The target was a BFN domain-containing protein from unclassified Bacteroidota, possibly a single domain of it.

Target sequence: MGRKALNIIGISSSNSQHNTFALILGIKDTDMRIPIIIGAYEAQAIAIELEGMSPSRPLTHDLVKNLLNSFDIIVTEVCINRFSQGVFYSIVKLSNGDKNIEVDSRTSDAIAIAVRFKCPIYAEDDVIKQSAMKEEKEEESDNDFIEKEDHTGTMSLGELEEYLEELIAQENYEEASRVRDEIKRLKEES

Starting minibinder sequence: QDSLFAFYVEKFGQRLYLLFFVLAMIMKNPDYTPEEKEEMKEKFMKRMREVMEEMREFMRRFREQQ

Here is the predicted structure of the unmutated complex.
């Protein structure tokens, strides 16, 4: 019957599929995590807001916020209220000061909206029981990750920035993924 | 201490990869003009440099606390 507050830990790429991501939600005051698989567009919407960036044109969830604000409606909270057959269901709570309404939403959209309104995110206890896991130390989640070599070609951060800029300018996003692997090597330099 | 260090370094890497990915999606999106794409590229490059600087500062402070 109860619920717990969540925070966004981050978004991780899926090792097994392109354009799929895991949104990682932490449960306040615990080491428990809820991983939610989301698509590329949802990951974009959440990530750009988390980094405090604004595109020159509003994204879908920016438009939703603008439309609601145009009628003095705010989102007061989001709650992940059901988990069934691998699918998370959420409620977005709206308020105009006088009336409160709950609207069903895909959880990825609810989170993208919550970060824009900066409202609390909750999960009901039964969702947590069914879906949460302790912080994972499993090292075998991606075996293709093992094939790479810790090459001596470790680049400085400045060199990495230059290389990244060049790859993006050439739209060479496959090599951009390799640059990500080099960034992971920076964690081992220390 | 080592697990805390590894946690933050991995977190910086995830942020950089995600910025990379989002920029790639923007550059493929036909709803952006060439001028808007160039503006977004500059913003994302700047943000990635800021994240890298945060990581450098974290590593410097961690070393000083050894």
């Amino acid at each position: 019957m109860g619920r717990k507050a969540l925070n966004i830990i981050g978004i991780s790429s899926s090792n097994s599929q392109h354009n799929t991501f895991a949104l990682i939600l932490g449960i306040k005051d615990t080491d428990m995590r809820i991983p939610i698989i989301i698509g590329a567009y949802e990951a974009q919407a959440i990530a750009i807001e988390l980094e405090g960036m604004s595109p020159s044109r509003p994204l879908t969830h920016d438009l939703v916020k603008n439309l609601l604000n145009s009628f003095d409606i705010i989102v007061t909270e989001v709650c992940i209220n059901r988990f069934s057959q691998g699918v998370f269901y959420s409620i977005v709570k709206l308020s105009n000061g006088d009336k409160n309404i709950e609207v069903d939403s895909r959880t990825s959209d609810a989170i993208a909206i919550a970060v824009r309104f900066k409202c609390p995110i909750y999960a009901e206890d039964d969702v947590i029981k069914q879906s949460a896991m302790k912080e994972e130390k499993e090292e075998e989640s991606d075996n293709d990750f093992i094939e790479k070599e810790d090459h001596t070609g470790t680049m400085s951060l400045g060199e990495l920035e230059e290389y990244l800029e060049e790859l993006i300018a050439q739209e060479n996003y496959e090599e951009a993924s390799r640059v990500r692997d080099e960034i992971k090597r920076l964690k081992e330099e220390s | 201490q080592d697990s805390l260090f590894a946690f933050y370094v991995e977190k910086f890497g995830q942020r950089l990869y995600l910025l990379f990915f989002v920029l790639a999606m923007i550059m493929k999106n036909p709803d952006y003009t060439p001028e808007e794409k160039e503006e977004m590229k500059e913003k994302f490059m700047k943000r990635m440099r800021e994240v890298m600087e945060e990581m450098r500062e974290f590593m410097r402070r961690f070393r000083e606390q050894q």

All structures and outcomes described here were computed, and no affinity was measured.

For Met25His/Phe44Met/Met59Thr, the prediction was that binding deteriorated relative to the starting design. In the binder's first helix, Met25 had rested against target Ala40, Tyr41 and Gln44, whereas histidine only grazed Asn19, Ala40 and Gln44. In its second helix, Met44 kept target Met53 but lost Ile48, and Thr59 gave up a marginal contact with target Ser190. Poorer packing by the polar histidine was a plausible cause, although no substitution was tested alone.

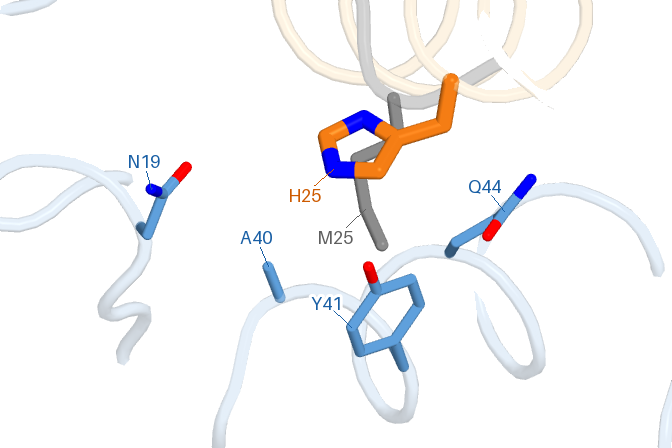
Met25His beside target Asn19, Ala40, Tyr41 and Gln44, with the old side chain in gray, the new one in orange and target residues in blue. Here and below, any dashes link polar atoms that lie close in one sampled model; the description keeps to bonds found in a majority of the models.

Against the starting design, Arg15Tyr/Met59Ile was computed to be far worse. Binder Arg15 had formed a salt bridge with target Glu51, which neutral tyrosine could not reproduce, while binder Met59 had only brushed target Ser190. The lost charge pair was the likelier explanation, but the variant could not be placed reliably on the target, so its contacts remained unknown.

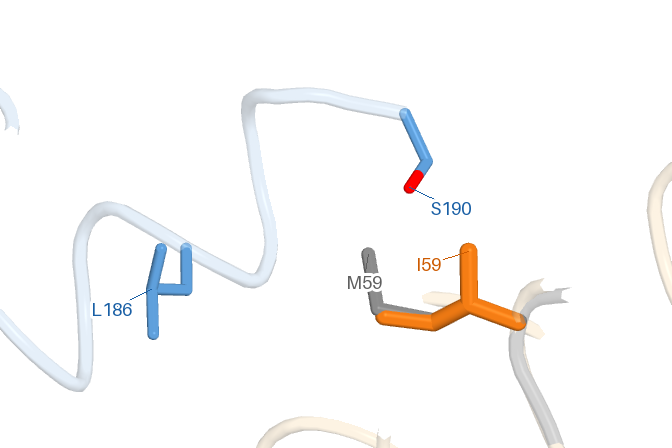
Met59Ile near target Leu186 and Ser190, with the variant laid onto the earlier design's pose.

After Tyr17Glu/Lys43Met, the binder was predicted to hold the target more tightly than the starting design did. Binder Tyr17 had lain against target Ser13 and Arg180, and glutamate instead made a hydrogen bond to Ser13. Binder Lys43 had hydrogen-bonded to the backbone of target Ser54, whereas methionine lay along Met53, Ser54 and Pro55, a largely nonpolar stretch of loop suited to an uncharged chain. As the binder resettled, its Arg47 gained a hydrogen bond to the backbone of target Glu51. Either substitution could have helped, and both were carried forward.

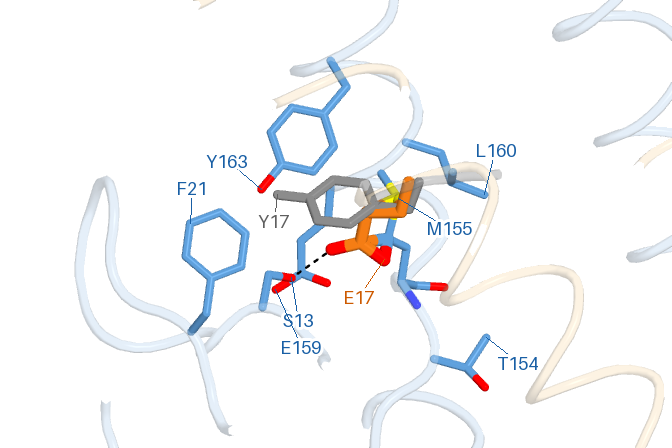
Tyr17Glu with target Ser13, Phe21 and nearby residues.

Glu10Val/Glu39Lys/Met43Ser, compared with the best design so far, was predicted to reduce affinity. Binder position 10 made no lasting contact with either side chain. Lysine at 39 lost the hydrogen bond that glutamate had made to target Ser56, and the short Ser43 scarcely reached target Met53, leaving Ser54 and Pro55 behind. Both losses fell on the same target loop, suggesting that the binder's second helix depended on it.

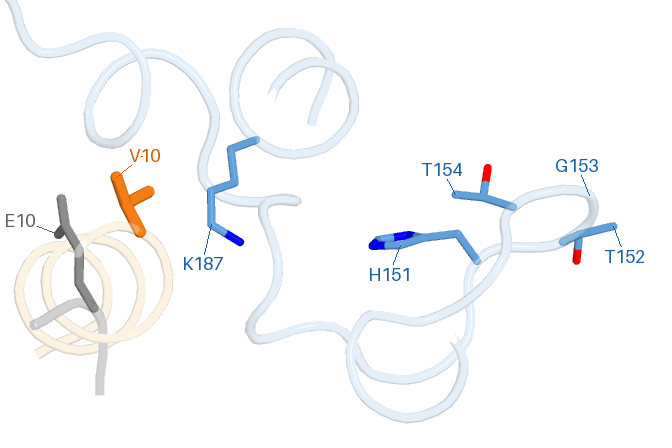
Glu10Val near target His151 to Thr154 and Lys187.

With Val9Pro/Phe20Leu, modelled binding held steady. By this stage neither original binder residue had a consistent partner on the target. Pro9 found none either, while Leu20 met target Tyr163 and binder Tyr8 reached target Ile9. These additions brought no evident benefit, and the variant was not retained.

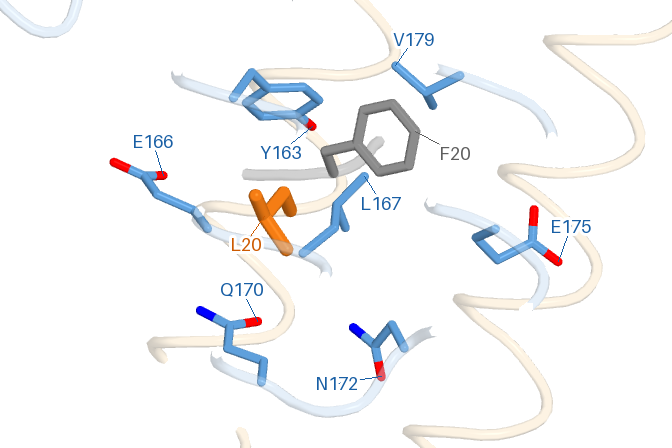
Phe20Leu with target Tyr163, Leu167 and surrounding residues.

Phe7Tyr/Leu18Val/Met40Asn was computed to be better than the best design so far. Binder Tyr7 settled against target Glu135, which phenylalanine had only skimmed, and binder Lys11 gained a salt bridge to the same glutamate. The smaller Val18 kept the hydrophobic target residues Ile11 and Phe21 but no longer reached Ala47. Binder Asn40 exchanged methionine's contact with target Pro55 for hydrogen bonding to the side chain and backbone of Ser56, a natural role for an amide beside a loop. The new polar interactions may have accounted for the gain, and all three substitutions were kept.

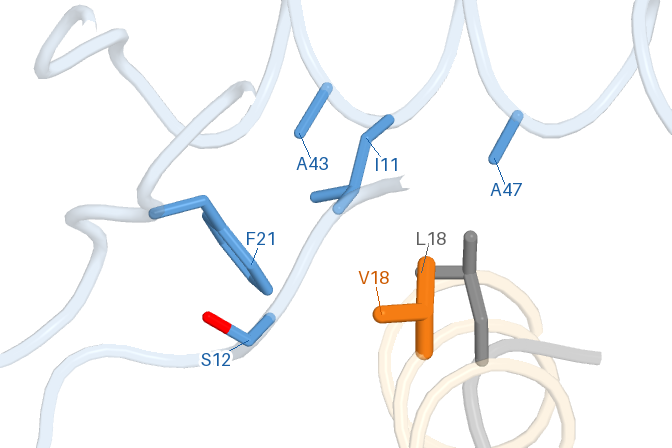
Leu18Val among target Ile11, Ser12, Phe21, Ala43 and Ala47.

After Tyr7Phe/Val22Leu/Leu23Met, the predicted hold on the target was looser than that of the best design so far. Without its hydroxyl, binder residue 7 lost target Glu135, and the salt bridge from binder Lys11 disappeared too. Binder Val22 had contacted target Gln44 and Ile48, but leucine kept only Gln44, while position 23 stayed unengaged. Binder Gln14 and Val18 also parted from target Ser12 and Phe21, respectively, so the penalty may have reflected a general unseating of the first helix.

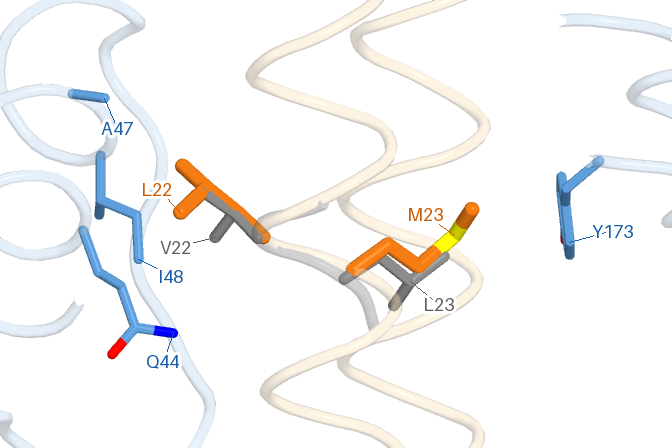
Val22Leu and Leu23Met near target Gln44, Ala47, Ile48 and Tyr173, with the old binder laid onto the new pose.

Phe20Tyr/Val22Phe/Met55Phe was expected to lower affinity relative to the best design so far. Previously unengaged binder positions acquired partners, with Tyr20 meeting target Ile168 and Ala176, and Phe55 meeting target Leu157. Binder Phe22 spread over target Phe21, Ala43, Gln44 and Ala47 but lost Ile48. The added contacts did not explain the decline. Both larger replacements for Val22 had lost Ile48, however, hinting that compact valine fitted this site better.

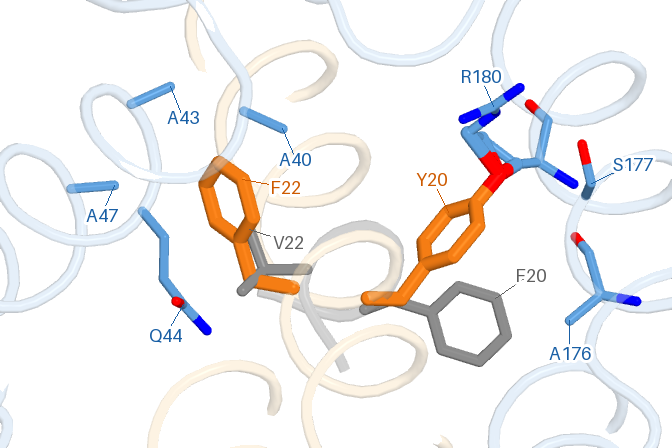
Phe20Tyr and Val22Phe with target Ala40, Ala43, Gln44, Ala47, Ala176, Ser177 and Arg180.

For Ile26Phe/Phe44Val/Met52Lys, the models indicated that binding improved. Binder Ile26 had made only glancing contact with target Gln44, whereas phenylalanine reached a hydrophobic patch formed by Ile48, Pro55 and Leu59. Binder Val44 kept target Met53 and relinquished Ile48, and position 52 had no regular partner before or after. Phe44Met had also given up Ile48, in a variant that fared worse, but here the ring at 26 took over that contact and may have compensated. The three substitutions were carried forward together.

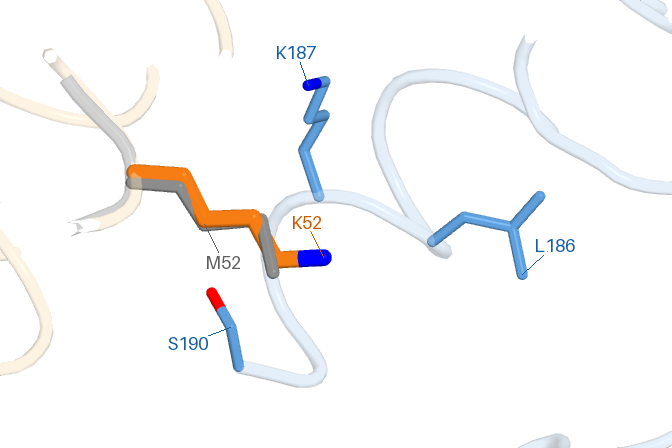
Met52Lys near target Leu186, Lys187 and Ser190, with the old binder laid onto the new pose.

Lys11Arg/Phe20Ala/Glu54Met was computed to be about equivalent to the best design so far. Despite retaining the positive charge, binder Arg11 lost the salt bridge to target Glu135 and only brushed Ile9, Gly10 and Ile11. Binder positions 20 and 54 remained unengaged. The salt bridge thus appeared dispensable, and the variant was not adopted.

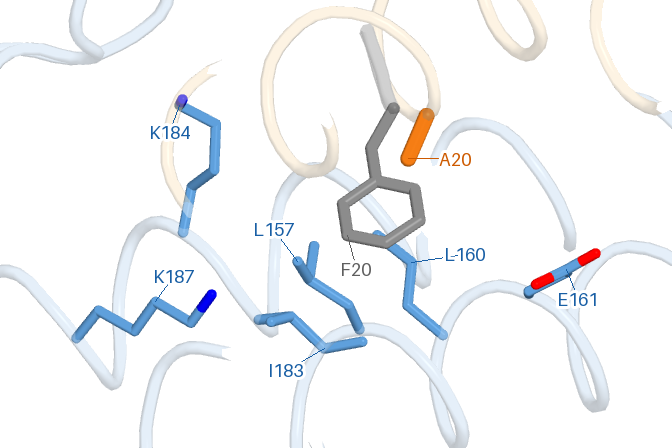
Phe20Ala with target Leu157, Leu160, Glu161, Ile183, Lys184 and Lys187.

After Lys11Arg/Phe20Ala, the binder was predicted to hold on about as tightly as the best design so far. Binder Arg11 again traded target Glu135 for faint contact with residues 9 to 11, and Ala20 had no partner. Comparison with the preceding variant indicated that Glu54Met had made little difference.

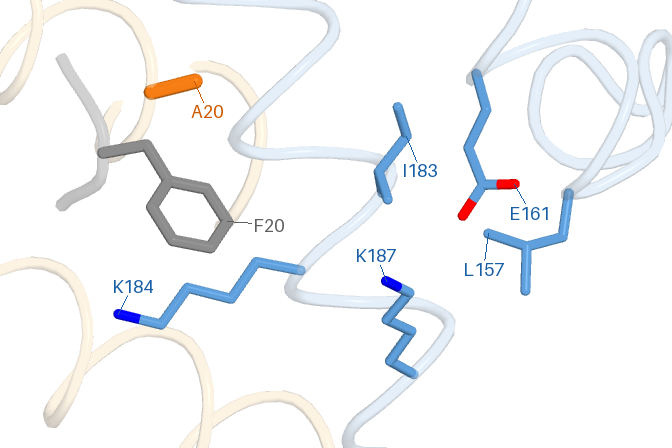
Phe20Ala with target Leu157, Glu161, Ile183, Lys184 and Lys187.

Ala6Arg/Phe20Ala/Lys28Arg was predicted to preserve the affinity of the best design so far. Binder positions 6 and 20 formed no persistent contacts, and Arg28 grazed target Tyr173 just as lysine had. All three positions seemed peripheral, which would explain the tolerance of such different side-chain sizes.

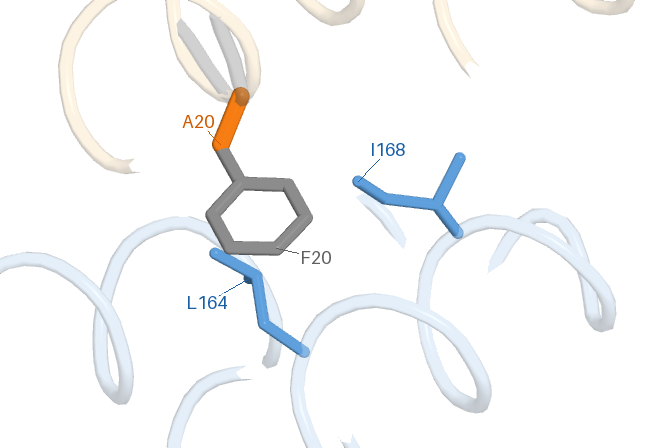
Phe20Ala near target Leu164 and Ile168, with the old binder laid onto the new pose.

With Phe20Ala/Glu42Arg, computed binding was essentially unchanged. Binder Ala20 now rested against target Ile168 as the pose moved, without apparent benefit. The charge reversal at binder position 42 was probably tolerated because neither side chain engaged the target.

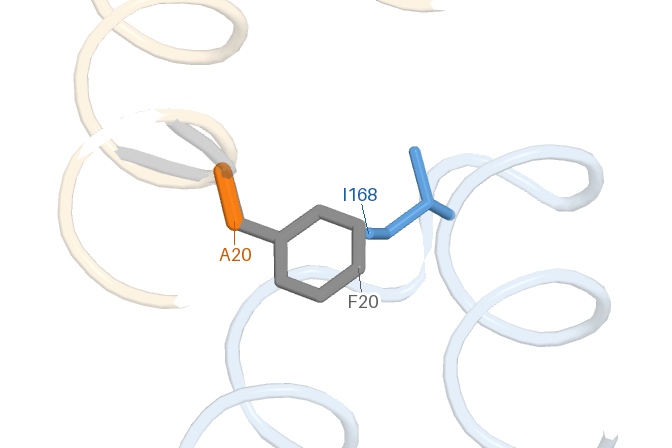
Phe20Ala beside target Ile168, with the old binder laid onto the new pose.

Gln14Glu/Lys28Arg was modelled as roughly equal to the best design so far. Binder Gln14 had sat against target Ser12, whereas the similarly shaped but charged glutamate only skimmed Ile11 and Ser12. Binder Arg28 lost lysine's slight contact with target Tyr173. Neither contact appeared to have contributed much.

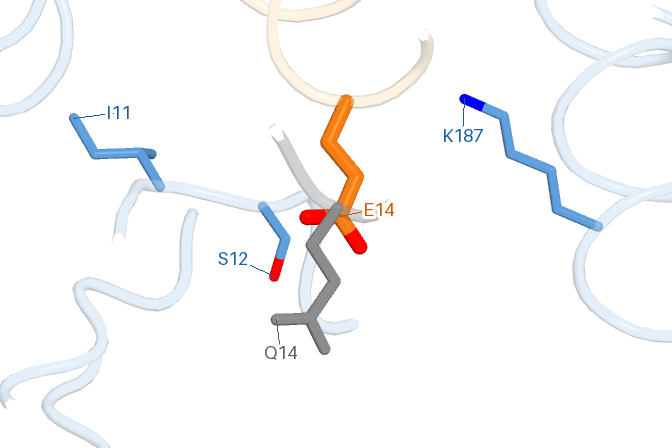
Gln14Glu with target Ile11, Ser12 and Lys187.

After Ser3Ala/Ala6Arg/Phe20Ala, the expected hold on the target matched that of the best design so far. Binder positions 3 and 6, early in the first helix, had no stable partner before or after, and Ala20 merely brushed target Ile168. The aromatic ring at 20 again seemed unnecessary.

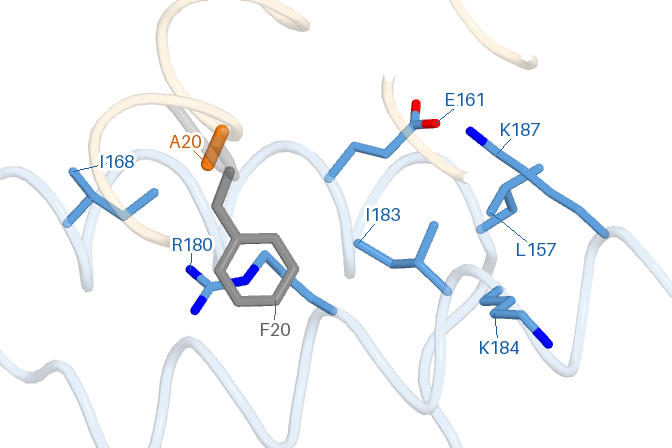
Phe20Ala with target Ile168, Arg180 and other nearby residues.

Ala6Arg/Lys11Arg was predicted to leave affinity close to that of the best design so far. Binder Arg6 stayed unengaged, while Arg11 once more exchanged the salt bridge to target Glu135 for light contact with Ile9, Gly10 and Ile11. Binder Glu17 picked up target Met155, with no evident net gain.

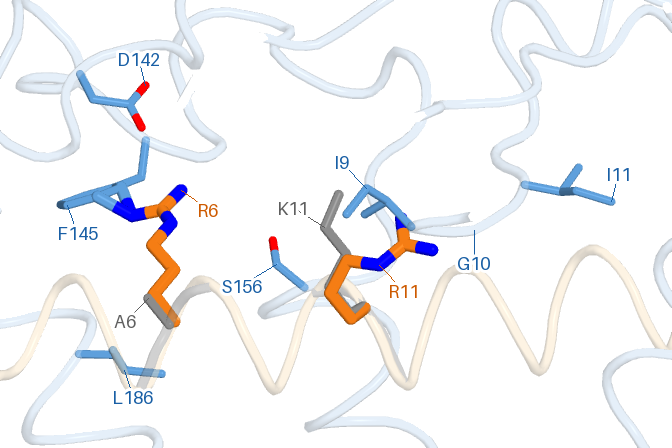
Lys11Arg and Ala6Arg with target Ile9, Gly10, Ile11 and other nearby residues, with the old binder laid onto the new pose.

The best design overall carried Phe7Tyr/Tyr17Glu/Leu18Val/Ile26Phe/Met40Asn/Lys43Met/Phe44Val/Met52Lys. It was predicted to bind far better than the starting design, and its interface was modelled with confidence.

Final sequence: QDSLFAYYVEKFGQRLEVLFFVLAMFMKNPDYTPEEKEENKEMVMKRMREVKEEMREFMRRFREQQ

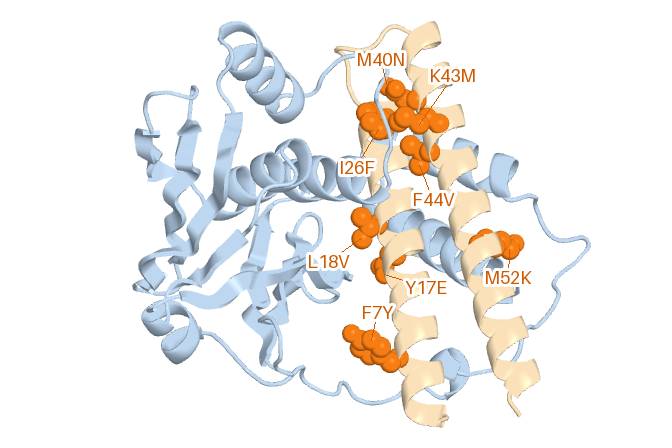
The final complex, with the target in pale blue, the binder in pale orange and side chains differing from the start as orange spheres.

Because substitutions always came in groups, the preferences at individual positions remained inferences. On the binder's first helix, the predictions favored compact hydrophobic residues at 18 and 22, against target Ile11 and Ile48 respectively. They also favored methionine at 25 against target Ala40, Tyr41 and Gln44, and an aromatic ring at 26 on target Ile48, Pro55 and Leu59. Binder Phe21, never varied, lay against target Phe21 and Ala40. Polar partners completed this surface, with binder Glu17 hydrogen-bonding to target Ser13, and binder Arg15 and Arg47 pairing with target Glu51. On the second helix, the predictions favored covering the target loop from Met53 to Ser56 with nonpolar Met43 and Val44, alongside polar Glu39 and Asn40 at its serine end.

The changes to avoid, on this computed evidence, were removing the positive charge at binder position 15, enlarging 22, placing histidine at 25, and putting lysine at 39 or serine at 43. Reverting Tyr7 to phenylalanine was also suspect. Binder positions 3, 6, 9, 11, 14, 20, 28, 42 and 54 tolerated substitution, but reaching for target residues 157 to 176 with aromatic side chains brought no predicted advantage.